# Mutations in a minibinder designed against a VRR-NUC domain-containing protein

The target was a VRR-NUC domain-containing protein.

Target sequence: MPNDITERDVERAFAEHGRRLGAEVLKLTSPGNAGVPDRLVLFPDGTHALVELKAPGKRPRPLQQRVFSRLAAQGHPVTVVDSKAGAQLFWARNRWRFGGGGAS

Starting binder sequence: MKYLFIQFVPKNKELRKILPINSILAKRESDDEFTIEKISEDDTNLEKYLNLKGKGIRISKKELEEIIKKYIKEGYKAYIVPIE

Co-folded model of the target and the binder:
């Protein structure tokens, strides 16, 4: 039996973690526009993030990379997440967007 | 727990105008020892830090706590998030 982590496993871990924190994790599609990021994340502070979810070790295809570069140039960077640990890092980096919990 | 991700955010809007957000990834080496690396605010590929370049700074747990206290005295809130 393979013990490999699939793209679906990464997707599930990512979404469950976000939901626990109170984020909206929405599937993003744009008919006619290939290469858009997989997810739109909405944070309770009114900000957002764009996320591409991949199976471990997988990278965005050339078309996706071109789209992501264009979006980043317009001020909308795309974060690529390809592991459960990477998902944890994404949510950790954005923890401050949820309020509370910070030490002062 | 393999890592602590620590993010320092200015505690109010006025400080946010003059202080940047700072982040540290702290890899646990033992119960009382970490290797830390500062992470750029605009880095969109954080997973590369999980396979560390082997050049982080080795510090004790007590030294890490002192760093956190210094940031708090400078007007930051600290968000400390364990990563498995």
């Amino acid at each position: 039996m393979p013990n490999d982590i699939t793209e679906r496993d990464v997707e599930r871990a990512f979404a469950e973690h976000g939901r626990r924190l109170g984020a909206e994790v929405l599937k993003l599609t744009s008919p006619g526009n290939a290469g858009v990021p997989d997810r739109l994340v909405l944070f309770p502070d009114g900000t957002h993030a764009l996320v591409e979810l991949k199976a471990p070790g997988k990278r965005p295809r050339p078309l996706q990379q071109r789209v992501f570069s264009r979006l980043a140039a317009q001020g909308h960077p795309v974060t690529v997440v390809d592991s459960k640990a990477g998902a944890q890092l994404f949510w950790a980096r954005n923890r401050w967007r949820f309020g509370g919990g910070g030490a002062s | 727990m393999k890592y602590l991700f620590i993010q320092f955010v200015p505690k109010n809007k006025e400080l946010r105008k003059i202080l940047p957000i700072n982040s540290i990834l702290a890899k646990r080496e033992s119960d009382d020892e970490f290797t830390i690396e500062k992470i750029s605010e605009d880095d969109t590929n954080l997973e590369k830090y999980l396979n560390l370049k082997g050049k982080g700074i080795r510090i004790s747990k007590k030294e890490l706590e002192e760093i956190i206290k210094k940031y708090i005295k400078e007007g930051y809130k600290a968000y400390i998030v364990p990563i498995e």

All structures described here, and every gain, loss or lack of change in binding, were computed rather than measured.

1. I83->Q, in the binder's fifth strand, was predicted to diminish binding relative to the starting design, which served as the initial template. The isoleucine had rested against target Q88 and L89, whereas the mutant could not be placed reliably on the target. A polar amide was probably a poor substitute for a branched hydrocarbon beside that leucine. The template was kept.

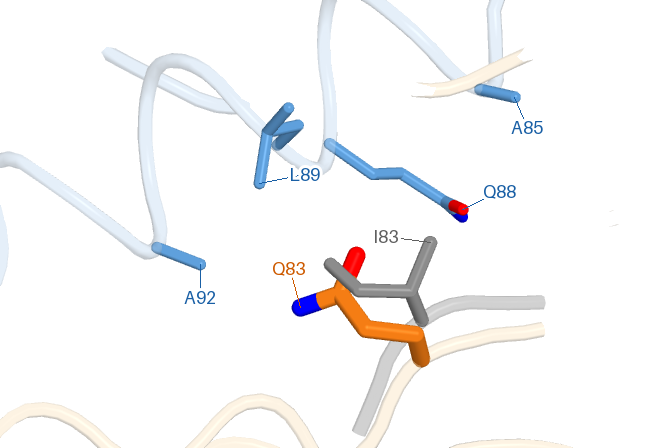
Binder mutation I83->Q near target A85, Q88, L89 and A92, with the old side chain in gray, the new one in orange and target residues in blue. The close-ups each come from a single predicted structure, whose polar contacts are dashed; only those that persist from model to model count as bonds in the text.

2. Q7->L + D43->Y was computed to be unfavorable and was not retained. Q7, in the first strand, had formed hydrogen bonds with target W96 and the backbone of R93, while loop residue D43 had bonded to R93 through its own backbone. The mutant's binding mode was uncertain. Leucine could not have supplied the glutamine's side-chain hydrogen bonds, although the tyrosine may also have contributed.

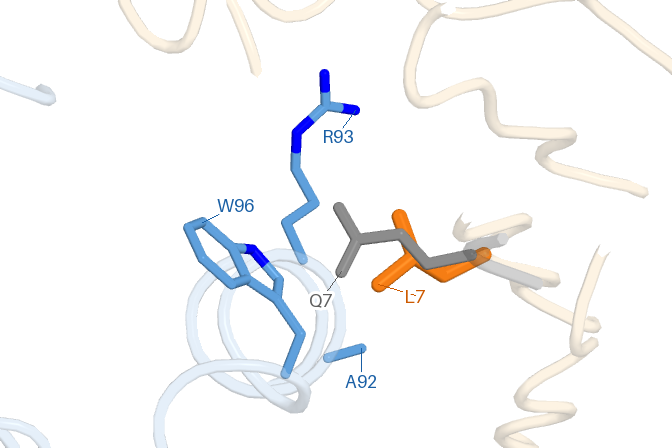
Q7->L beside target A92, R93 and W96.

3. With I21->K + I72->R, predicted affinity stayed about the same, and the template stood. The loop lysine lay against target W96 as the isoleucine had, presumably using its aliphatic stem. In the third helix, I72 had touched target A103 and S104, whereas R72 contacted and hydrogen-bonded to S104. Nearby, binder K77 moved from target G102 to A103, binder Y79 lost G101, and the backbone hydrogen bond between binder A78 and target A103 disappeared. These gains and losses may have cancelled.

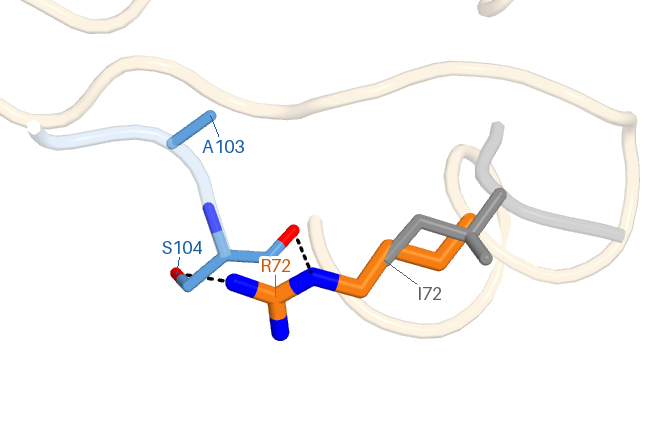
I72->R with target A103 and S104.

4. The mutant Q7->Y + Y79->H scored below the template and was discarded. It replaced both the hydrogen-bonding glutamine and a fifth-strand tyrosine that had spanned target R95, W96, G101 and G102. No dependable complex emerged, so crowding at position 7 could not be distinguished from the effect of a smaller, more polar ring at 79.

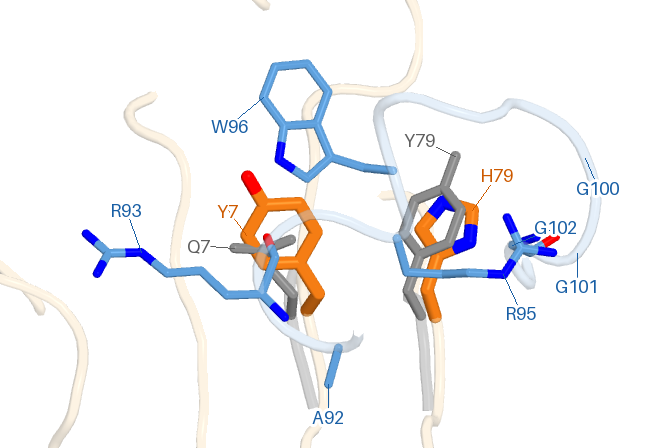
Q7->Y + Y79->H, superimposed on the template's pose, around target R93, R95, W96 and G100 to G102.

5. Q7->R + E37->Y was predicted to boost binding, and this mutant became the template. The arginine preserved the hydrogen bond to the backbone of target R93, gave up the one to W96, and lay against R93 despite their shared positive charge. Arginines can pair through their flat guanidinium groups and long stems, which may have offset the repulsion. Position 37, in the third strand, made no lasting target contact as either residue. The comparison did not separate the two mutations.

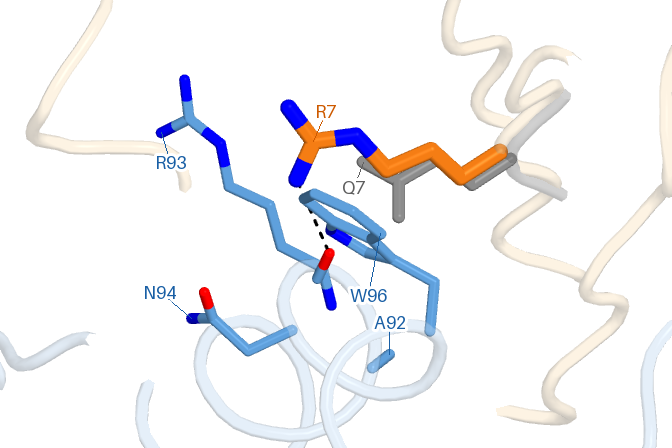
Q7->R alongside target A92, R93, N94 and W96.

6. On introducing I39->F + T44->N + V81->S, the modelled interface improved, and all three mutations were carried forward. Loop position 39 had no persistent target contact before or after. In the same loop, T44 had grazed target P77 to V80, whereas N44 lightly touched T79 and R93. In the fifth strand, the smaller S81 kept the valine's contact with target A92 but lost R95. These contacts did not explain the gain, and no single mutation could be credited.

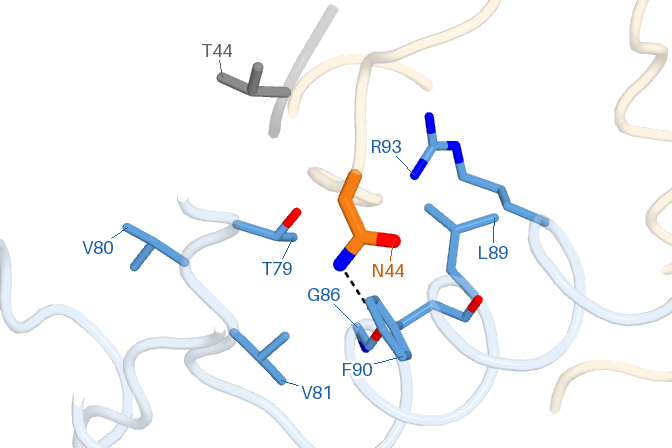
T44->N, with the old binder superimposed on the new pose, near target T79 to V81, G86, L89, F90 and R93.

7. D43->N was computed to be neutral and was not adopted. The loop aspartate had by now only a marginal contact with target R93, and the asparagine brushed both L89 and R93. Elsewhere, binder E84 came to rest against target Q88. The negative charge at 43 therefore seemed dispensable, even near an arginine.

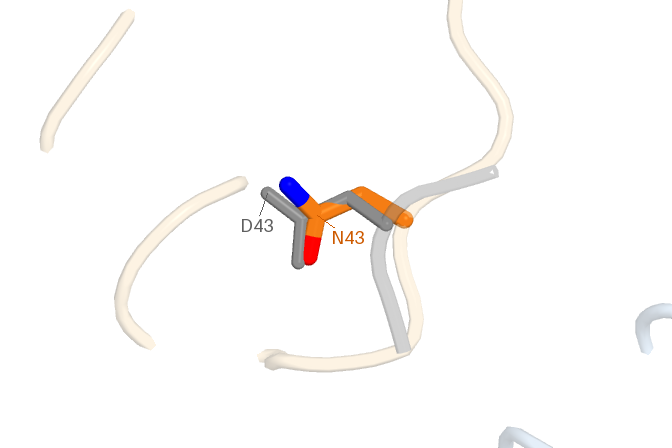
D43->N, with no target residue close enough to be drawn.

8. Predicted affinity decreased sharply with D42->I + E47->K + I83->A, leaving the template in place. Loop residue D42 had made no sustained target contact. E47, in the second helix, had been near target D82, so a lysine might have relieved a repulsion, but the mutant had no credible docked arrangement in which to check this. Shortening I83 removed much of the side chain that had met target Q88 and L89, a plausible though unisolated cause.

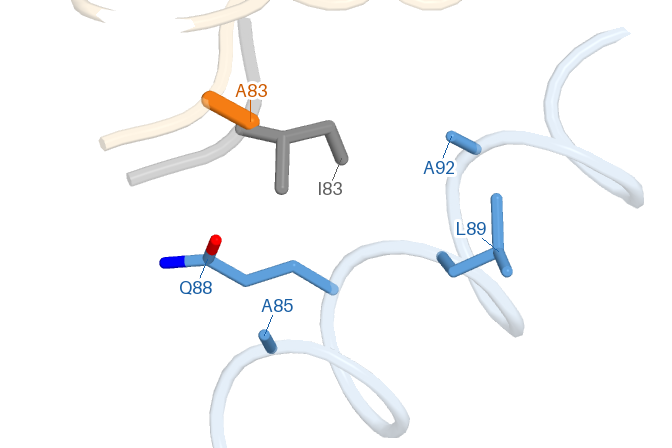
I83->A, overlaid on the template's pose, with target A85, Q88, L89 and A92.

9. The mutant Y49->S scored level with the template, which was retained. The tyrosine, in the second helix, had leaned on target L89, and the serine made no regular contact with the target. This ring apparently added little, perhaps because binder F5 and I83 also covered L89.

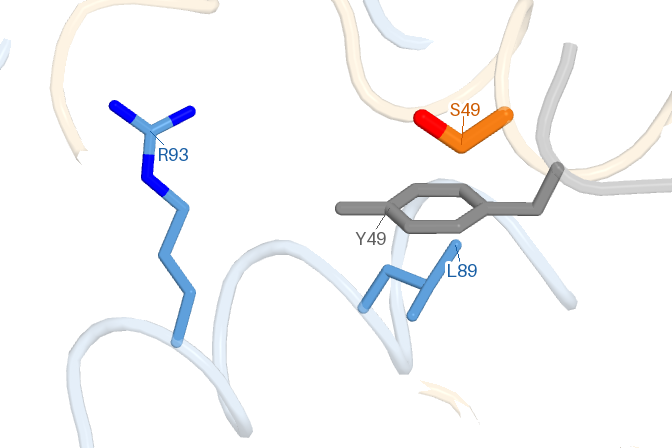
Y49->S near target L89 and R93.

10. N44->S + I83->D was computed to be strongly unfavorable and was dropped. N44 had only skimmed target T79 and R93, whereas I83 had been seated against Q88 and L89. The mutant's position on the target was unresolved. Placing a carboxylate against a leucine is costly, and the result agreed with the earlier glutamine and alanine mutants in suggesting a need for hydrophobic bulk at 83. An effect of S44 could not be excluded.

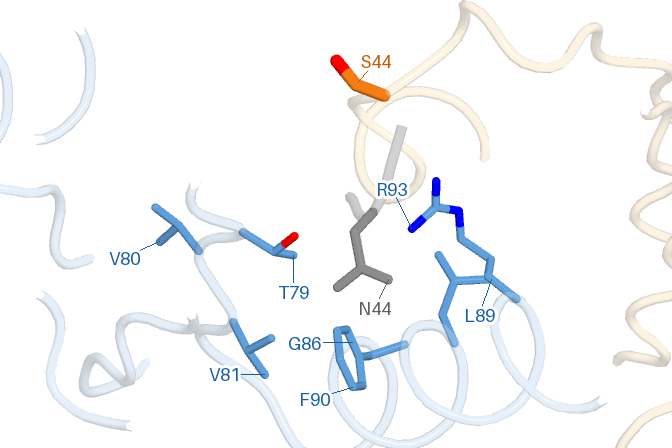
N44->S, overlaid on the template's pose, among target T79 to V81, G86, L89, F90 and R93.

11. With F5->I, the modelled interface deteriorated severely, and the phenylalanine was kept. Its ring had projected from the first strand onto L89, A92 and R93 of the target helix, and no well-defined complex was obtained without it. Because isoleucine is also hydrophobic, the reach and flat face of the ring were probably what mattered.

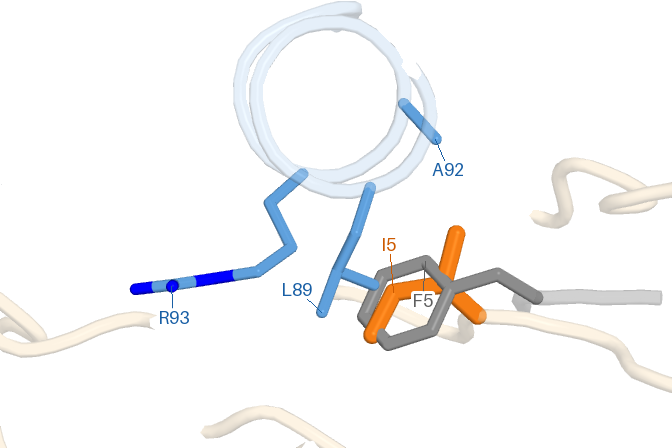
F5->I opposite target L89, A92 and R93.

12. Y79->N was predicted to diminish binding greatly and was not carried forward. The tyrosine had bridged R95 and W96 in the target helix and G101 and G102 in the tail beyond it. The asparagine mutant could not be docked with any certainty. A short amide presumably lacked the surface to cover an arginine stem, an indole and exposed glycine backbone together.

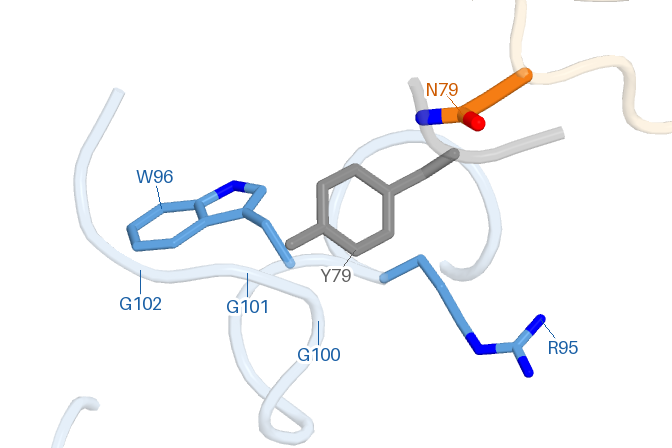
Y79->N with target R95, W96 and G100 to G102.

13. The reversion R7->Q scored below the template, so the arginine remained. Glutamine still lay against target R93 and hydrogen-bonded to its backbone, and it removed the pairing of like charges. The contacts thus gave no clear reason for the decline, although the longer arginine may have fitted more closely. This mutant did isolate position 7, showing a predicted advantage for arginine in this background.

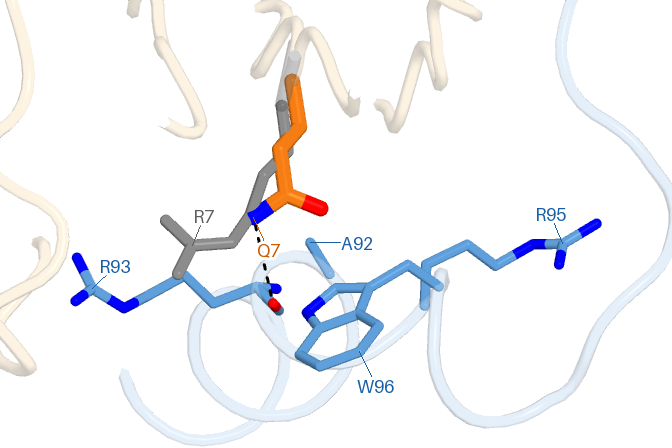
R7->Q beside target A92, R93, R95 and W96.

14. L46->G caused a large decrease in predicted affinity and was set aside. The leucine had made only glancing contact with target L89, yet the mutant lacked a trustworthy binding mode. So small a contact hardly accounted for the effect. Glycine may instead have destabilized the binder's second helix or left a cavity beneath neighboring interface residues.

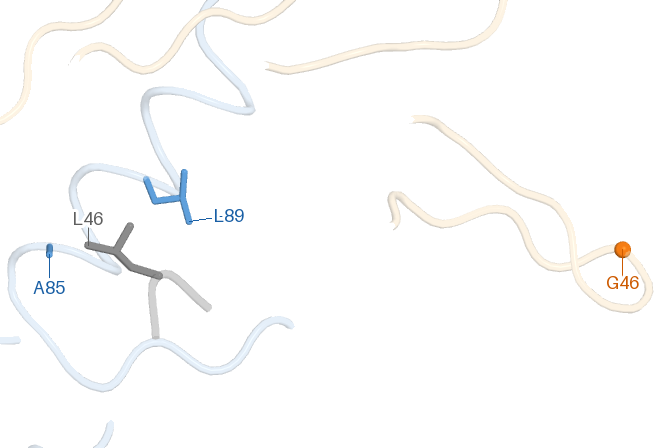
L46->G, superimposed on the template's pose, near target A85 and L89.

15. Y79->L was computed to be highly unfavorable, and the tyrosine stayed. Leucine maintained contact with target R95 and W96 but not with G101 and G102, and the binder shifted. Binder R7 gained target W96, and binder E47 gained L89 and a salt bridge to R93. However, binder I72 lost target S104, S81 lost A92, and A78 lost its backbone hydrogen bond to A103. Together with the histidine and asparagine mutants, this suggested that position 79 needed a large ring able to reach both helix and tail.

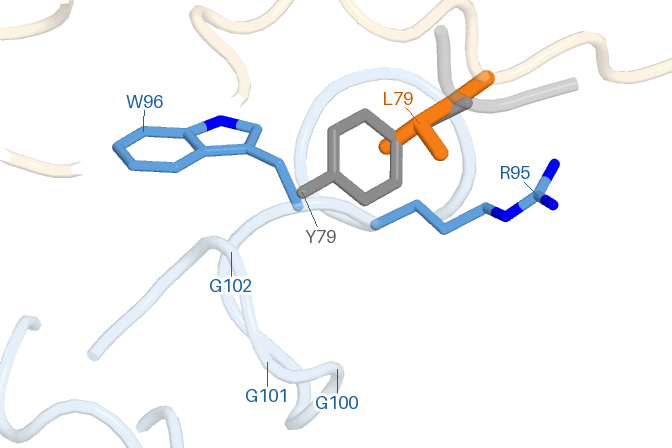
Y79->L with target R95, W96 and G100 to G102.

16. The modelled interface deteriorated with E41->L, and the template was unchanged. The loop glutamate had been in faint contact with target R93, whereas leucine made no consistent contact, although binder R7 gained target W96. The loss may have reflected a weakened electrostatic attraction to R93 or the cost of exposing a hydrophobic side chain.

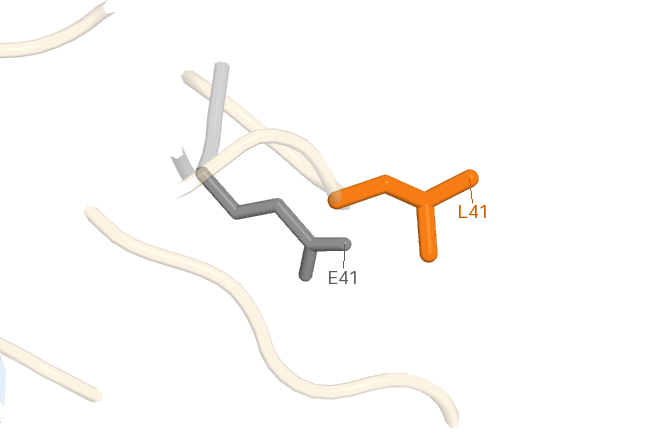
E41->L, with no target residue within drawing range.

17. S40->D increased predicted affinity and was incorporated into the template. Neither residue at this loop position touched the target persistently, but binder N44 gained contact with target L89 and a hydrogen bond to R93, and binder R7 reached W96. The aspartate probably acted indirectly, perhaps by settling the loop that carried N44. The R7 contact with W96 was unlikely to suffice, since it had also appeared in the two preceding, unfavorable mutants.

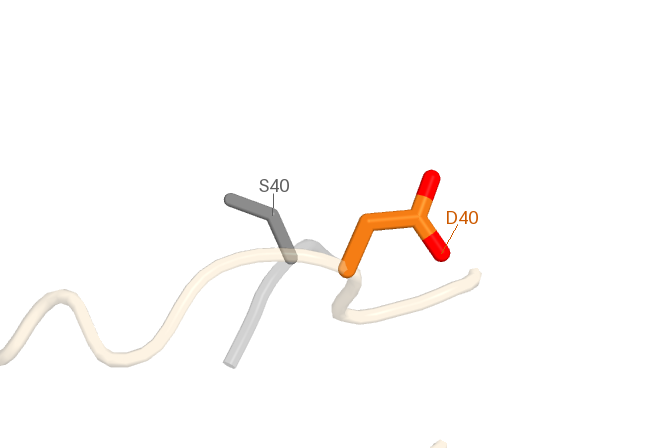
S40->D, with no target residue near enough to be shown.

18. K38->P was predicted to diminish binding and was not retained. This third-strand position had no stable target contact with either side chain. Binder N44, however, lost target T79 and L89 and its hydrogen bond to the backbone of G86. In exchange, the backbone of binder D43 bonded to target R93, and binder L46 met T79 and F90. Proline restricts the backbone and lacks an amide hydrogen, so it may have distorted the strand and displaced the following loop.

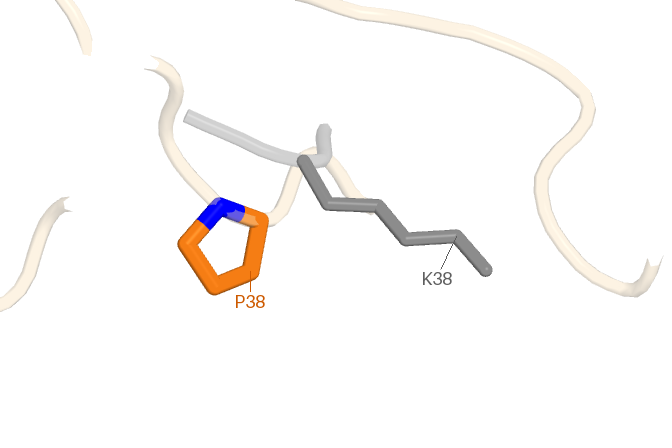
K38->P, with no target residue close enough to appear.

The best design overall was mutant 17, which carried Q7->R + E37->Y + I39->F + S40->D + T44->N + V81->S. It scored far above the starting design, and its interface was modelled with confidence.

Final binder sequence: MKYLFIRFVPKNKELRKILPINSILAKRESDDEFTIYKFDEDDNNLEKYLNLKGKGIRISKKELEEIIKKYIKEGYKAYISPIE

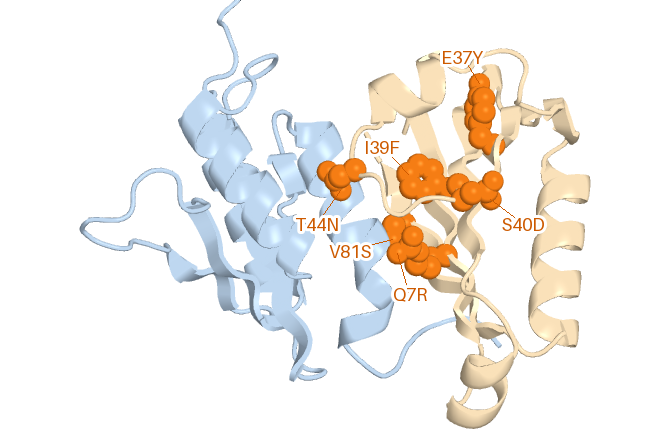
The whole final complex, with the target in pale blue, the binder in pale orange and side chains that differ from the start as orange spheres.

The predictions favored a binder that covered the target helix from A85 to W96 with well-fitted nonpolar side chains. The clearest preferences were for phenylalanine at binder position 5, against target L89, A92 and R93; tyrosine at 79, joining target R95 and W96 to the glycine-rich tail; and isoleucine at 83, against target A85, Q88 and L89. Arginine was preferred to glutamine at binder position 7 despite the neighboring target R93. In the final model, binder V9, R16 and I21 also surrounded target W96, while I72, K77 and A78 held the tail, though none of these was mutated alone.

The predictions also favored the binder loop bearing F39, D40, E41 and N44. F39 ultimately touched target L89, and the amide-bearing N44 contacted T79, L89, F90 and R93, with hydrogen bonds to R93 and the backbones of G86 and F90. Asparagine at binder position 43 and serine at 49 were tolerated. The changes to avoid, on these computed results, were smaller or non-aromatic residues at 5 and 79, polar or shortened side chains at 83, leucine at 41, and glycine at 46 or proline at 38, which probably disturbed the structure supporting the interface.